The target is a PqqD family protein from Lysobacter daejeonensis.

Target sequence: MASNAHLSPDVRMQVTGTESVLLDLRSERYFGLNAVGTRVWQLLTANPSLQAAHQAVLQEYEVGADQLAQDMLTLVAQLAEAGLLTLDA

Starting nanobody, numbered sequentially along the chain: EVQLVESGGGLVQPGGSLRLSCAASGRTSRIYKMGWFRQAPGKGRELVASISRRDGSTYYPDSVEGRFTISRDNAKRMVYLQMNSLRAEDTAVYYCAALKSRKGFLFEPYWGQGTQVTVSS

The two are predicted to dock like this:
């Protein structure tokens, strides 16, 4: 969680309650995010620090720190594989 | 694999109503949410209604809330969009979409072929 995640500037989000739909303007592909994924995306829009996003979600949700860190790494890997963000080394 | 087939589109006058239908077939057991998107000329697809398979909860954006109603018939594997008080701005191709699998946080919807709705006097 020490890495920064840089969201693609070509992604548009429609928030649908607690979840969201993303449109990648470059690939014209659509994606859904669940509630946690939506909140993480929003936090990363304001601050690329994964550690900061992790701490913010811990304050907002009833979830264990280790499980959340694992879930966030999974989410970030999925987003990177889809081309929706890039990670610093 | 999931296949989605829409029907019920057409030409309607402003203020009129249409009911769209979506038949789902194939491996539908992992679908957790169904929805309707629309795409007007020159715009991206916009979600206009969704319904959870588990508990039936629904979502609508402000642009259609109060006018559109999504519903389902699980026995027939059908999802419907009732569209009332239609406006010219509702003119678009309407797509049925299915969100499959809840293991990840990121999902790519399965899409139907779309059905045209044209609101014109």
């Amino acid at each position: 969680m020490a890495s920064n995640a840089h969201l693609s500037p070509d992604v548009r989000m429609q928030v649908t309650g607690t979840e969201s739909v993303l449109l990648d303007l470059r690939s014209e592909r659509y994606f859904g995010l669940n509630a946690v994924g939506t909140r993480v995306w929003q936090l990363l829009t304001a601050n690329p620090s994964l550690q900061a996003a992790h701490q913010a979600v811990l304050q907002e949700y009833e979830v264990g720190a280790d499980q959340l860190a694992q879930d966030m790494l999974t989410l970030v890997a999925q987003l990177a594989e889809a081309g929706l963000l890039t990670l610093d080394a | 694999e999931v296949q989605l087939v829409e029907s019920g589109g057409g030409l309607v006058q402003p203020g009129g109503s249409l009911r769209l239908s979506c038949a789902a077939s194939g491996r539908t057991s992992r679908i957790y949410k169904m929805g309707w998107f629309r795409q007007a000329p020159g715009k991206g697809r916009e979600l206009v209604a969704s319904i959870s398979r588990r508990d039936g909860s629904t979502y609508y954006p402000d642009s259609v809330e109060g006018r559109f109603t999504i519903s389902r018939d699980n026995a027939k594997r059908m999802v419907y969009l009732q569209m009332n008080s239609l406006r010219a701005e509702d003119t678009a191709v309407y797509y049925c979409a299915a969100l499959k699998s809840r293991k990840g946080f990121l999902f790519e919807p399965y899409w139907g072929q779309g059905t045209q709705v044209t609101v014109s006097s």

All structures here are computed, and every effect on binding reflects how a prediction model rated the interface, not a measurement.

## Round 1: Leu106 to Asn

The nanobody's Leu106, in CDR3, lay against the target's Phe31, Leu33, Gln78, Leu79 and Leu84. Changing it to Asn was predicted to weaken binding relative to the starting design. The mutant could not be placed with confidence. A polar amide probably suited this largely hydrophobic patch poorly.

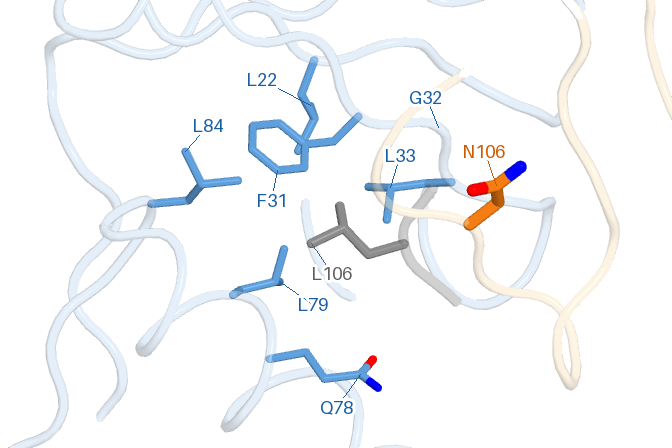
Leu106 to Asn near target Phe31, Leu33 and Leu79, with the old side chain gray, the new one orange and target residues blue. Dashes in these pictures mark polar contacts in a single prediction; the text goes by what most predictions agree on, which may be fewer bonds.

## Round 2: Leu106 to Pro

The same leucine, with the same hydrophobic neighbors, was changed to Pro. This was a predicted loss, and the starting design remained the incumbent. No reliable pose emerged. Proline is nonpolar, but it has less reach than leucine and constrains the backbone, either of which could have mattered.

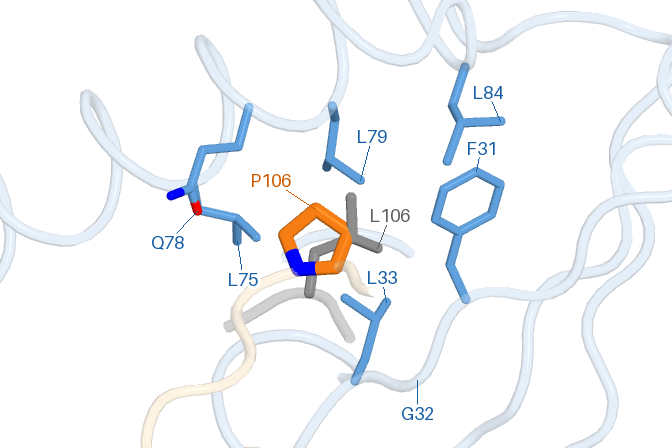
Leu106 to Pro near target Phe31, Leu33, Leu75 and Leu79.

## Round 3: Phe107 to Leu

Phe107 in CDR3 rested on the target's Gly32, and their backbones shared a hydrogen bond. Its mutation to Leu gave a large predicted gain and became the incumbent.

Leu107 kept that bond and also touched target Glu19, Leu33 and Asn34. The pose shifted, with the nanobody's Lys33 and Ser50 now bonding to the target's Thr16 backbone and its Tyr59 releasing target Val15. The smaller, branched side chain may have let the loop settle better against the target strand.

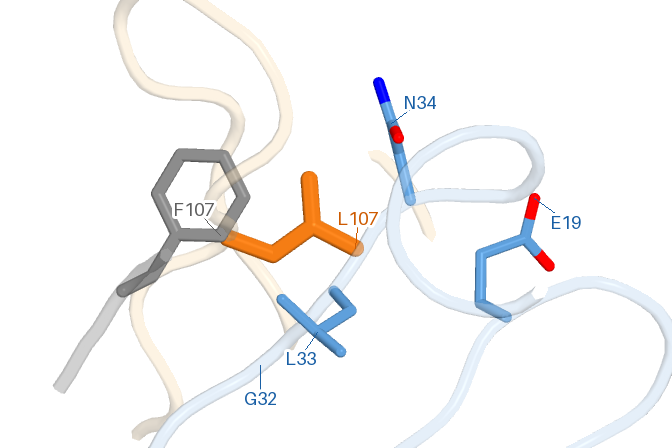
Phe107 to Leu beside target Glu19, Gly32, Leu33 and Asn34.

## Round 4: Ser52 to Arg and Arg102 to Ala

Neither Ser52 in CDR2 nor Arg102 in CDR3 had a persistent contact with the target. Changing them to Arg and Ala, respectively, was predicted to strengthen binding, and both were carried forward.

Arg52 formed a hydrogen bond to target Thr18 and a salt bridge with Glu19, while Ala102 still made no lasting contact. The new charge pair was a plausible cause, but neither mutation was tested alone.

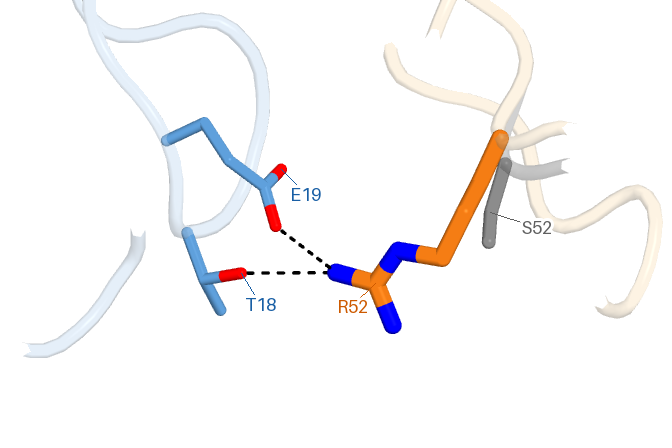
Ser52 to Arg beside target Thr18 and Glu19.

## Round 5: Leu107 to Gln

The nanobody's Leu107, bonded to the target's Gly32 backbone and touching Glu19, Leu33 and Asn34, was changed to Gln. The mutant was far inferior to the incumbent by the score, and its placement was uncertain. Glutamine is close to leucine in size, so its polarity was the likelier problem.

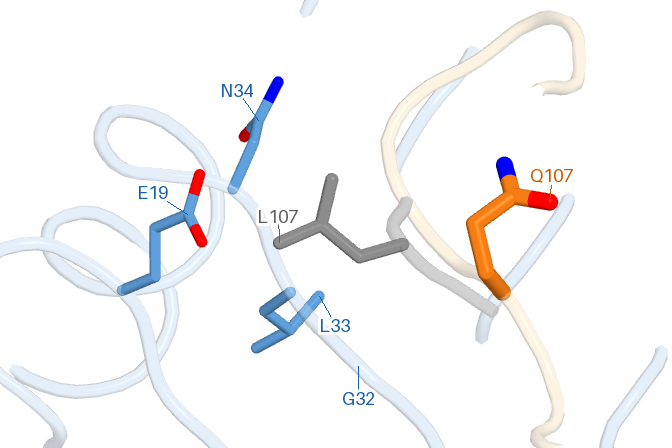
Leu107 to Gln near target Glu19, Gly32, Leu33 and Asn34.

## Round 6: Phe105 to Trp and Leu107 to Phe

Phe105 in CDR3 shared a backbone hydrogen bond with target Asn34 and nestled against Val36, Gly37, Asp71 and Leu75. It became Trp, while Leu107, on the target strand at Gly32, reverted to Phe. The pair brought a large predicted loss.

Trp105 kept the old contacts and added target Met72, whereas Phe107 touched only Gly32. Round 3 suggested that the reversion contributed, and the effect of tryptophan itself remained unknown.

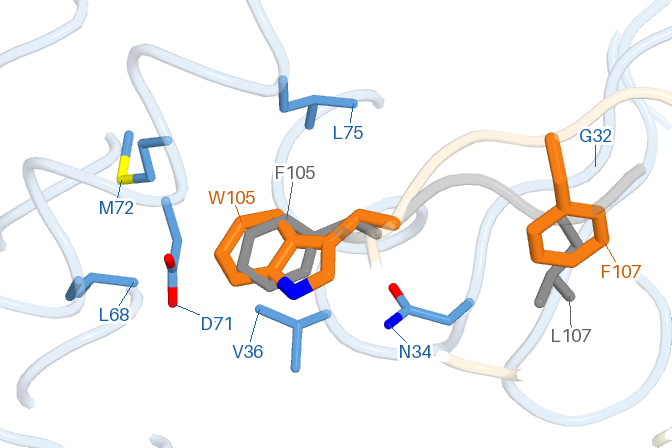
Phe105 to Trp and Leu107 to Phe, with target Gly32, Asn34, Met72 and Leu75.

## Round 7: Phe105 to Ile

The nanobody's Phe105, held between target Asn34 and the helical residues around Gly37 and Leu75, was changed to Ile. Binding was predicted to weaken sharply.

Ile105 still touched target Gly37, Asp71 and Leu75, but lost Val36 and Asn34, including the backbone bond. A shorter side chain that branches next to the backbone probably could not fill the site while keeping that bond aligned.

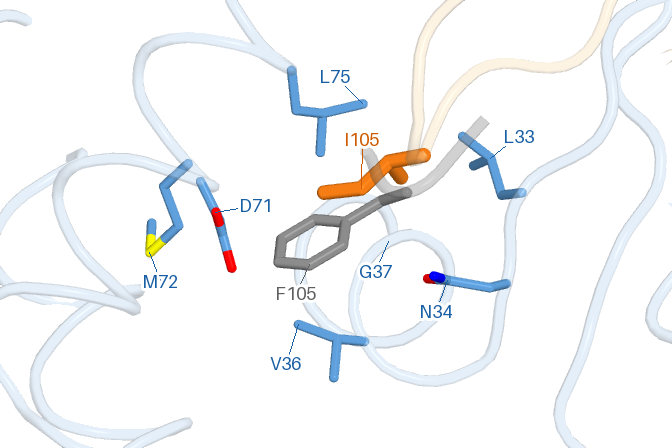
Phe105 to Ile among target Asn34, Val36, Gly37, Asp71 and Leu75.

## Round 8: Phe105 to Tyr

Phe105, in that same site beside target Asn34 and Leu75, was next changed to Tyr. The two designs were about level by the score, so the incumbent kept Phe.

Tyr105 preserved the backbone bond and the packing, and also reached target Met72. The shared aromatic ring seemed to be what counted, with the hydroxyl merely tolerated.

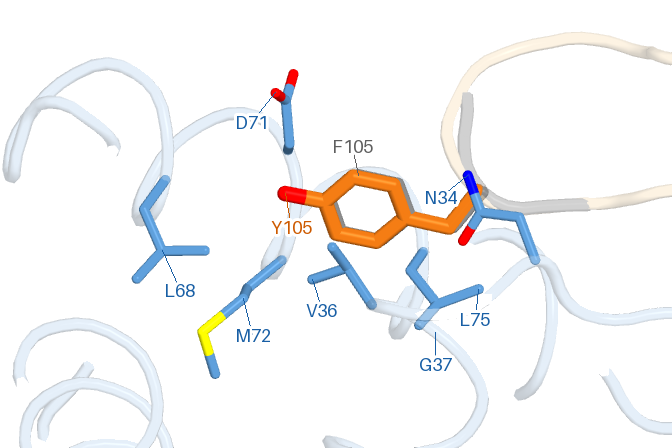
Phe105 to Tyr among target Asn34, Val36, Met72 and Leu75.

## Round 9: Tyr32 to Arg and Leu107 to Phe

Tyr32 in CDR1 leaned on the target's Glu19 and hydrogen bonded to it. It became Arg, and Leu107, lying along target Gly32 to Asn34, again became Phe. A large predicted loss followed, and the complex could not be modelled reliably.

Arginine could in principle pair with glutamate, but its effect could not be separated from that of Phe107, which had already compared poorly with Leu.

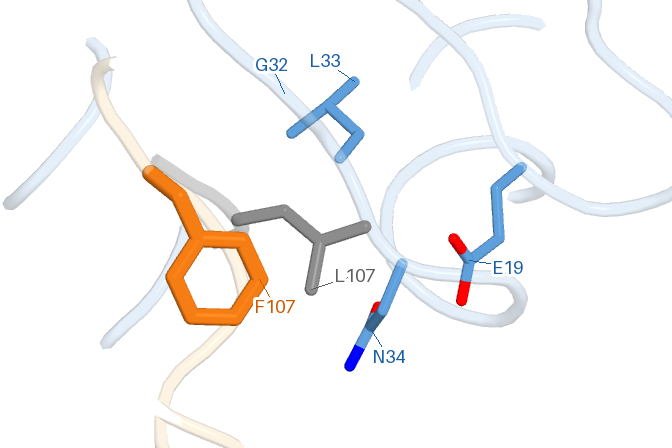
Leu107 to Phe near target Glu19, Gly32, Leu33 and Asn34.

## Round 10: Tyr32 to His

The nanobody's Tyr32, the ring bonded to target Glu19, was changed to His. This design was superior by the score and became the incumbent.

His32 kept both the hydrogen bond and the packing. Elsewhere, the nanobody's Lys103 met target Thr74, Tyr59 regained its bond to target Val15, and Lys33 and Ser50 lost theirs to the target's Thr16 backbone. The smaller ring may have allowed a better overall seating, though the contacts gave no clear explanation.

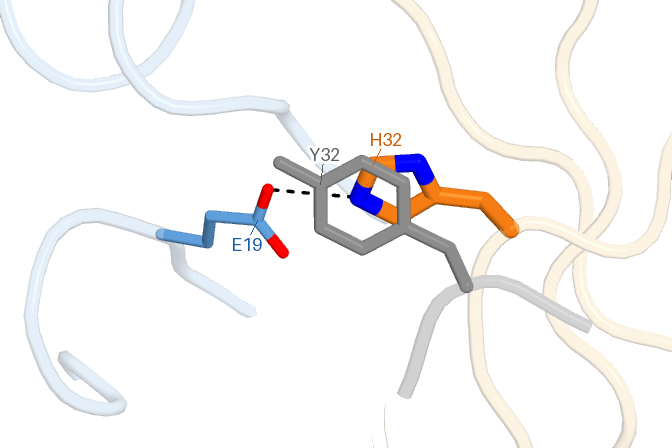
Tyr32 to His beside target Glu19.

## Round 11: Phe105 to Leu

By now the nanobody's Phe105 touched target Leu68 and Met72 as well as Asn34, Val36, Gly37, Asp71 and Leu75. Replacing it with Leu was predicted to weaken binding, and Phe stayed.

Leu105 held the backbone bond to Asn34 but fell short of Leu68 and Met72, and the nanobody's Lys103 lost its contacts with target Thr74 and Gln78. As with Ile, an aliphatic side chain appeared to fill this site less well than a ring.

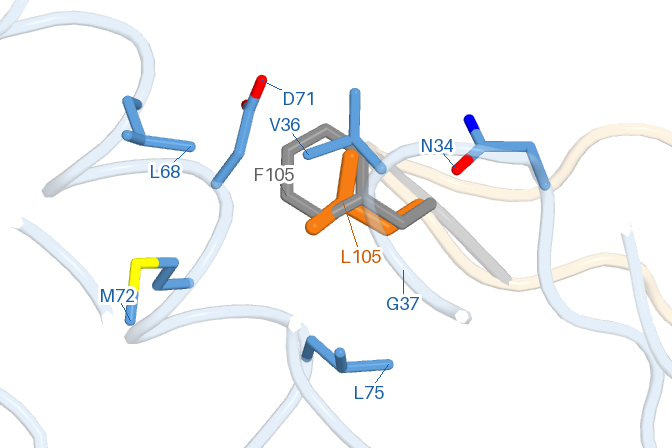
Phe105 to Leu among target Asn34, Leu68, Met72 and Leu75.

## Round 12: Pro109 to Asn

Pro109 in CDR3 sat against the target's aromatic Tyr30 and Phe31. Its mutation to Asn was far inferior by the score.

Asn109 still touched Tyr30 and gained a hydrogen bond to its backbone, but lost Phe31. The nanobody's Lys103 also came away from target Thr74 and Gln78. The new bond probably could not replace proline's nonpolar surface and its stiffening of the loop.

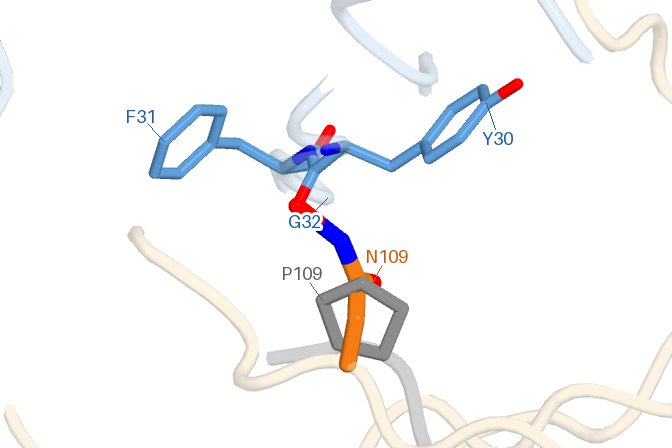
Pro109 to Asn beside target Tyr30, Phe31 and Gly32.

## Round 13: Leu107 to Arg

The nanobody's Leu107, now touching target Gly32 and Leu33 with its backbone bond intact, was changed to Arg. The result was a large predicted loss, with no dependable pose. Although target Glu19 lay nearby, a long, charged side chain apparently did not suit this spot, in line with the result for Gln.

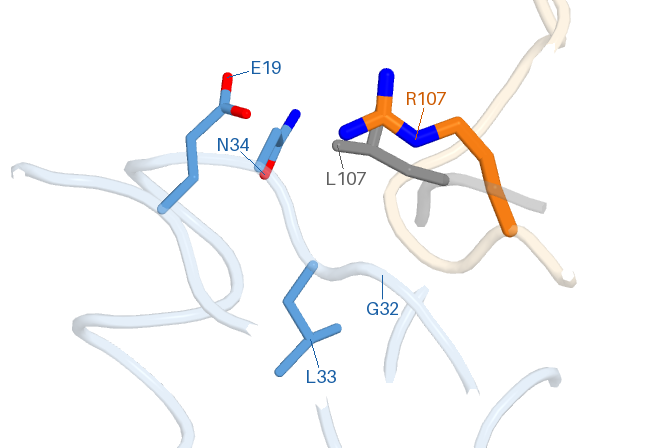
Leu107 to Arg near target Glu19, Gly32, Leu33 and Asn34.

## Round 14: Phe105 to Leu and Pro109 to Asn

The nanobody's Phe105, reaching from target Asn34 to Leu68 and Met72, became Leu, and its Pro109, against target Tyr30 and Phe31, became Asn. Together they were predicted to weaken binding greatly, and the pose was uncertain. Each had been unfavorable alone, and combining them likely loosened CDR3 at both places.

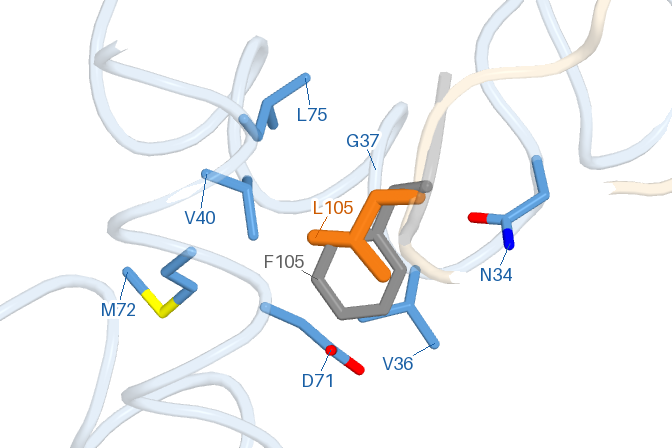
Phe105 to Leu near target Asn34, Val36, Met72 and Leu75.

## Round 15: Leu106 to Asp

The nanobody's Leu106, which in the incumbent contacted target Phe31, Leu75 and Gln78, was changed to Asp. This produced a large predicted loss and no trustworthy pose. Burying a negative charge against phenylalanine and leucine would be costly, which fitted the earlier result for Asn.

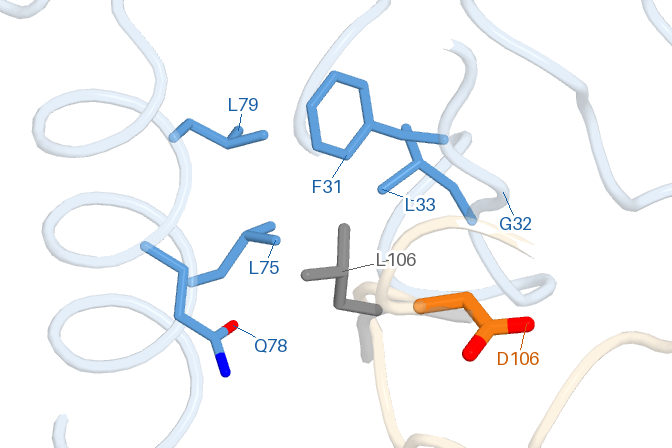
Leu106 to Asp, with the variant laid onto the earlier design's pose near target Phe31, Leu75 and Gln78.

## Round 16: Lys103 to Gly

Lys103 in CDR3 rested on target Thr74 and used its backbone to hydrogen bond to Gln78. Changing it to Gly gave a predicted gain and a new incumbent.

Gly103 only grazed Thr74, but the backbone of the neighboring Ala102 took up a bond to Gln78. The nanobody's Arg52 also regained its salt bridge with target Glu19, which had lapsed since round 4. Glycine's flexibility may have let the loop turn more comfortably against the helix.

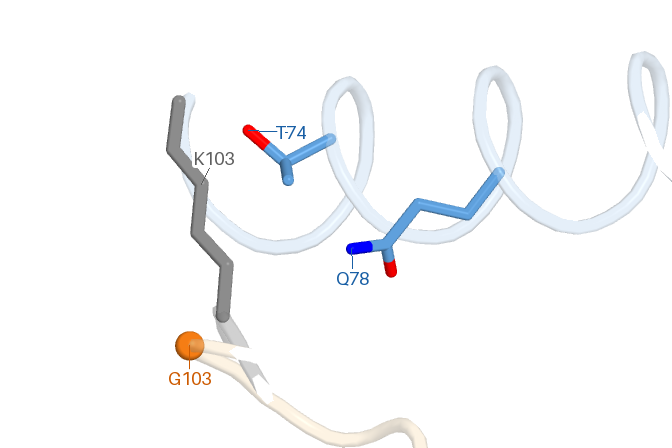
Lys103 to Gly beside target Thr74 and Gln78.

## Round 17: Ala102 to Val

The nanobody's Ala102, whose backbone bonded to target Gln78, was changed to Val. Predicted binding was essentially unchanged, and Ala was retained. Val102 lost the bond and only brushed Gln78, suggesting that this bond contributed little.

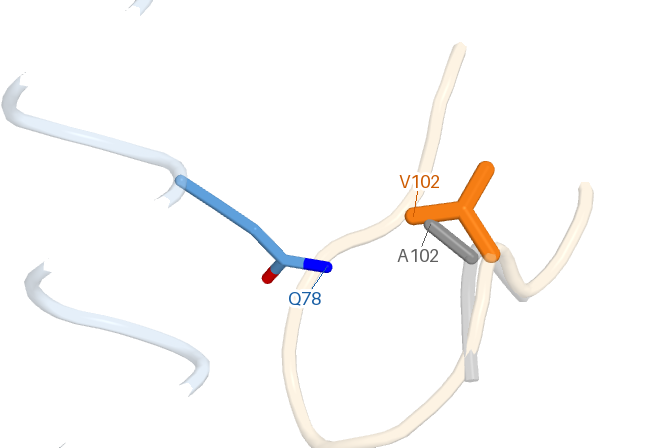
Ala102 to Val beside target Gln78.

## Round 18: Leu99 to His

Leu99 in CDR3, which made only glancing contact with target Gly32, was changed to His. The mutant was far inferior by the score.

His99 touched Gly32 just as lightly, so the contacts did not explain the result. Leucine may have helped support the shape of CDR3 from within.

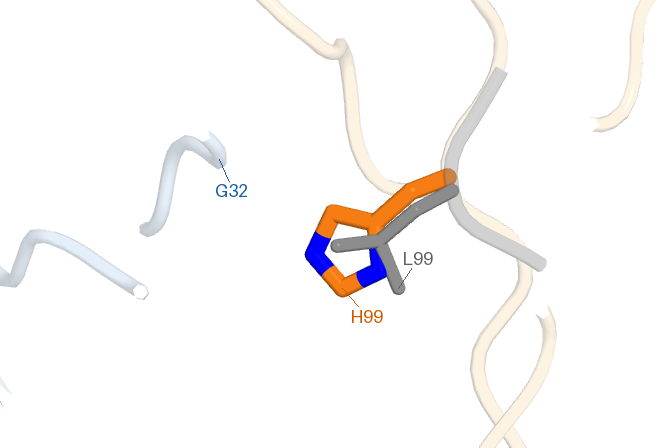
Leu99 to His near target Gly32.

## Round 19: Leu106 to Phe and Leu107 to Ile

The nanobody's Leu106, against target Phe31, Leu75 and Gln78, became Phe, and its Leu107, against target Gly32 and Leu33, became Ile. The pair was predicted to weaken binding substantially and was not kept.

Both retained their contacts, with Phe106 adding target Leu79 and Ile107 adding Asn34. The nanobody's Gly104 gained a backbone bond to Asn34, while Arg52 lost its salt bridge with target Glu19. The altered shapes may have strained the fit despite the added contacts, but neither mutation could be singled out.

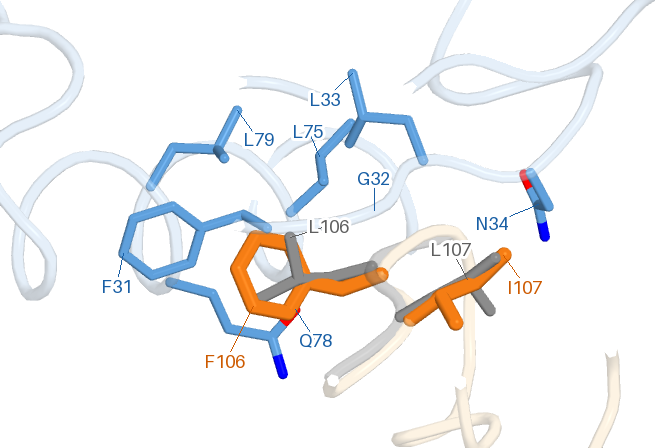
Leu106 to Phe and Leu107 to Ile, with target Phe31, Gly32, Asn34 and Leu79.

## The final design

The best design came from round 16 and carried Tyr32 to His, Ser52 to Arg, Arg102 to Ala, Lys103 to Gly and Phe107 to Leu. It was far superior to the start by the score, and its interface was modelled with confidence.

Final sequence: EVQLVESGGGLVQPGGSLRLSCAASGRTSRIHKMGWFRQAPGKGRELVASIRRRDGSTYYPDSVEGRFTISRDNAKRMVYLQMNSLRAEDTAVYYCAALKSAGGFLLEPYWGQGTQVTVSS

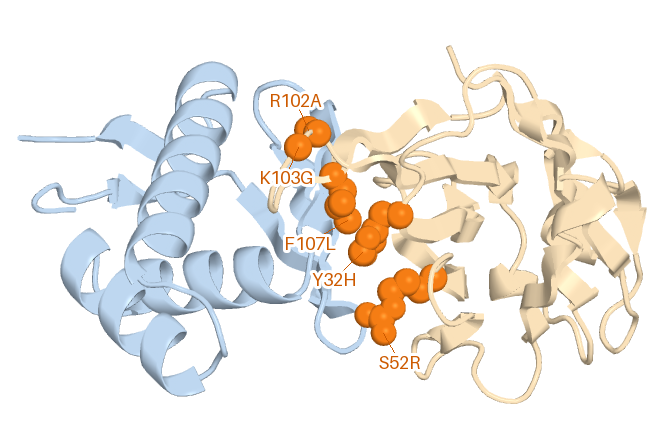
The final complex, with the target pale blue, the nanobody pale orange and side chains that differ from the start as orange spheres.

## What the target wants

The predictions favored a CDR3 whose residues 105 and 107 made backbone hydrogen bonds to target Asn34 and Gly32. Position 105 preferred Phe or Tyr, reaching toward the target's Met72 and Leu75. Leu did best at 106, on the hydrophobic patch around target Phe31, and at 107, along the strand. Pro109 against target Tyr30 and Phe31, a flexible Gly103 and the barely contacting Leu99 were also favored, while 102 accepted Ala or Val.

Outside CDR3, the favored design surrounded target Glu19 with hydrogen bond donors and positive charge from His32, Lys33 and Arg52. The nanobody's Phe37, Arg45, Leu47, Tyr59 and Trp111 covered target Gln14 to Gly17, Val21 and Tyr30, though they were never varied.

The predictions disfavored polar or charged side chains at 106 and 107, Pro at 106, Phe at 107, Ile or Leu at 105, Asn at 109 and His at 99. Extra contacts alone did not ensure a predicted gain, and the shape and fit of CDR3 appeared to matter more.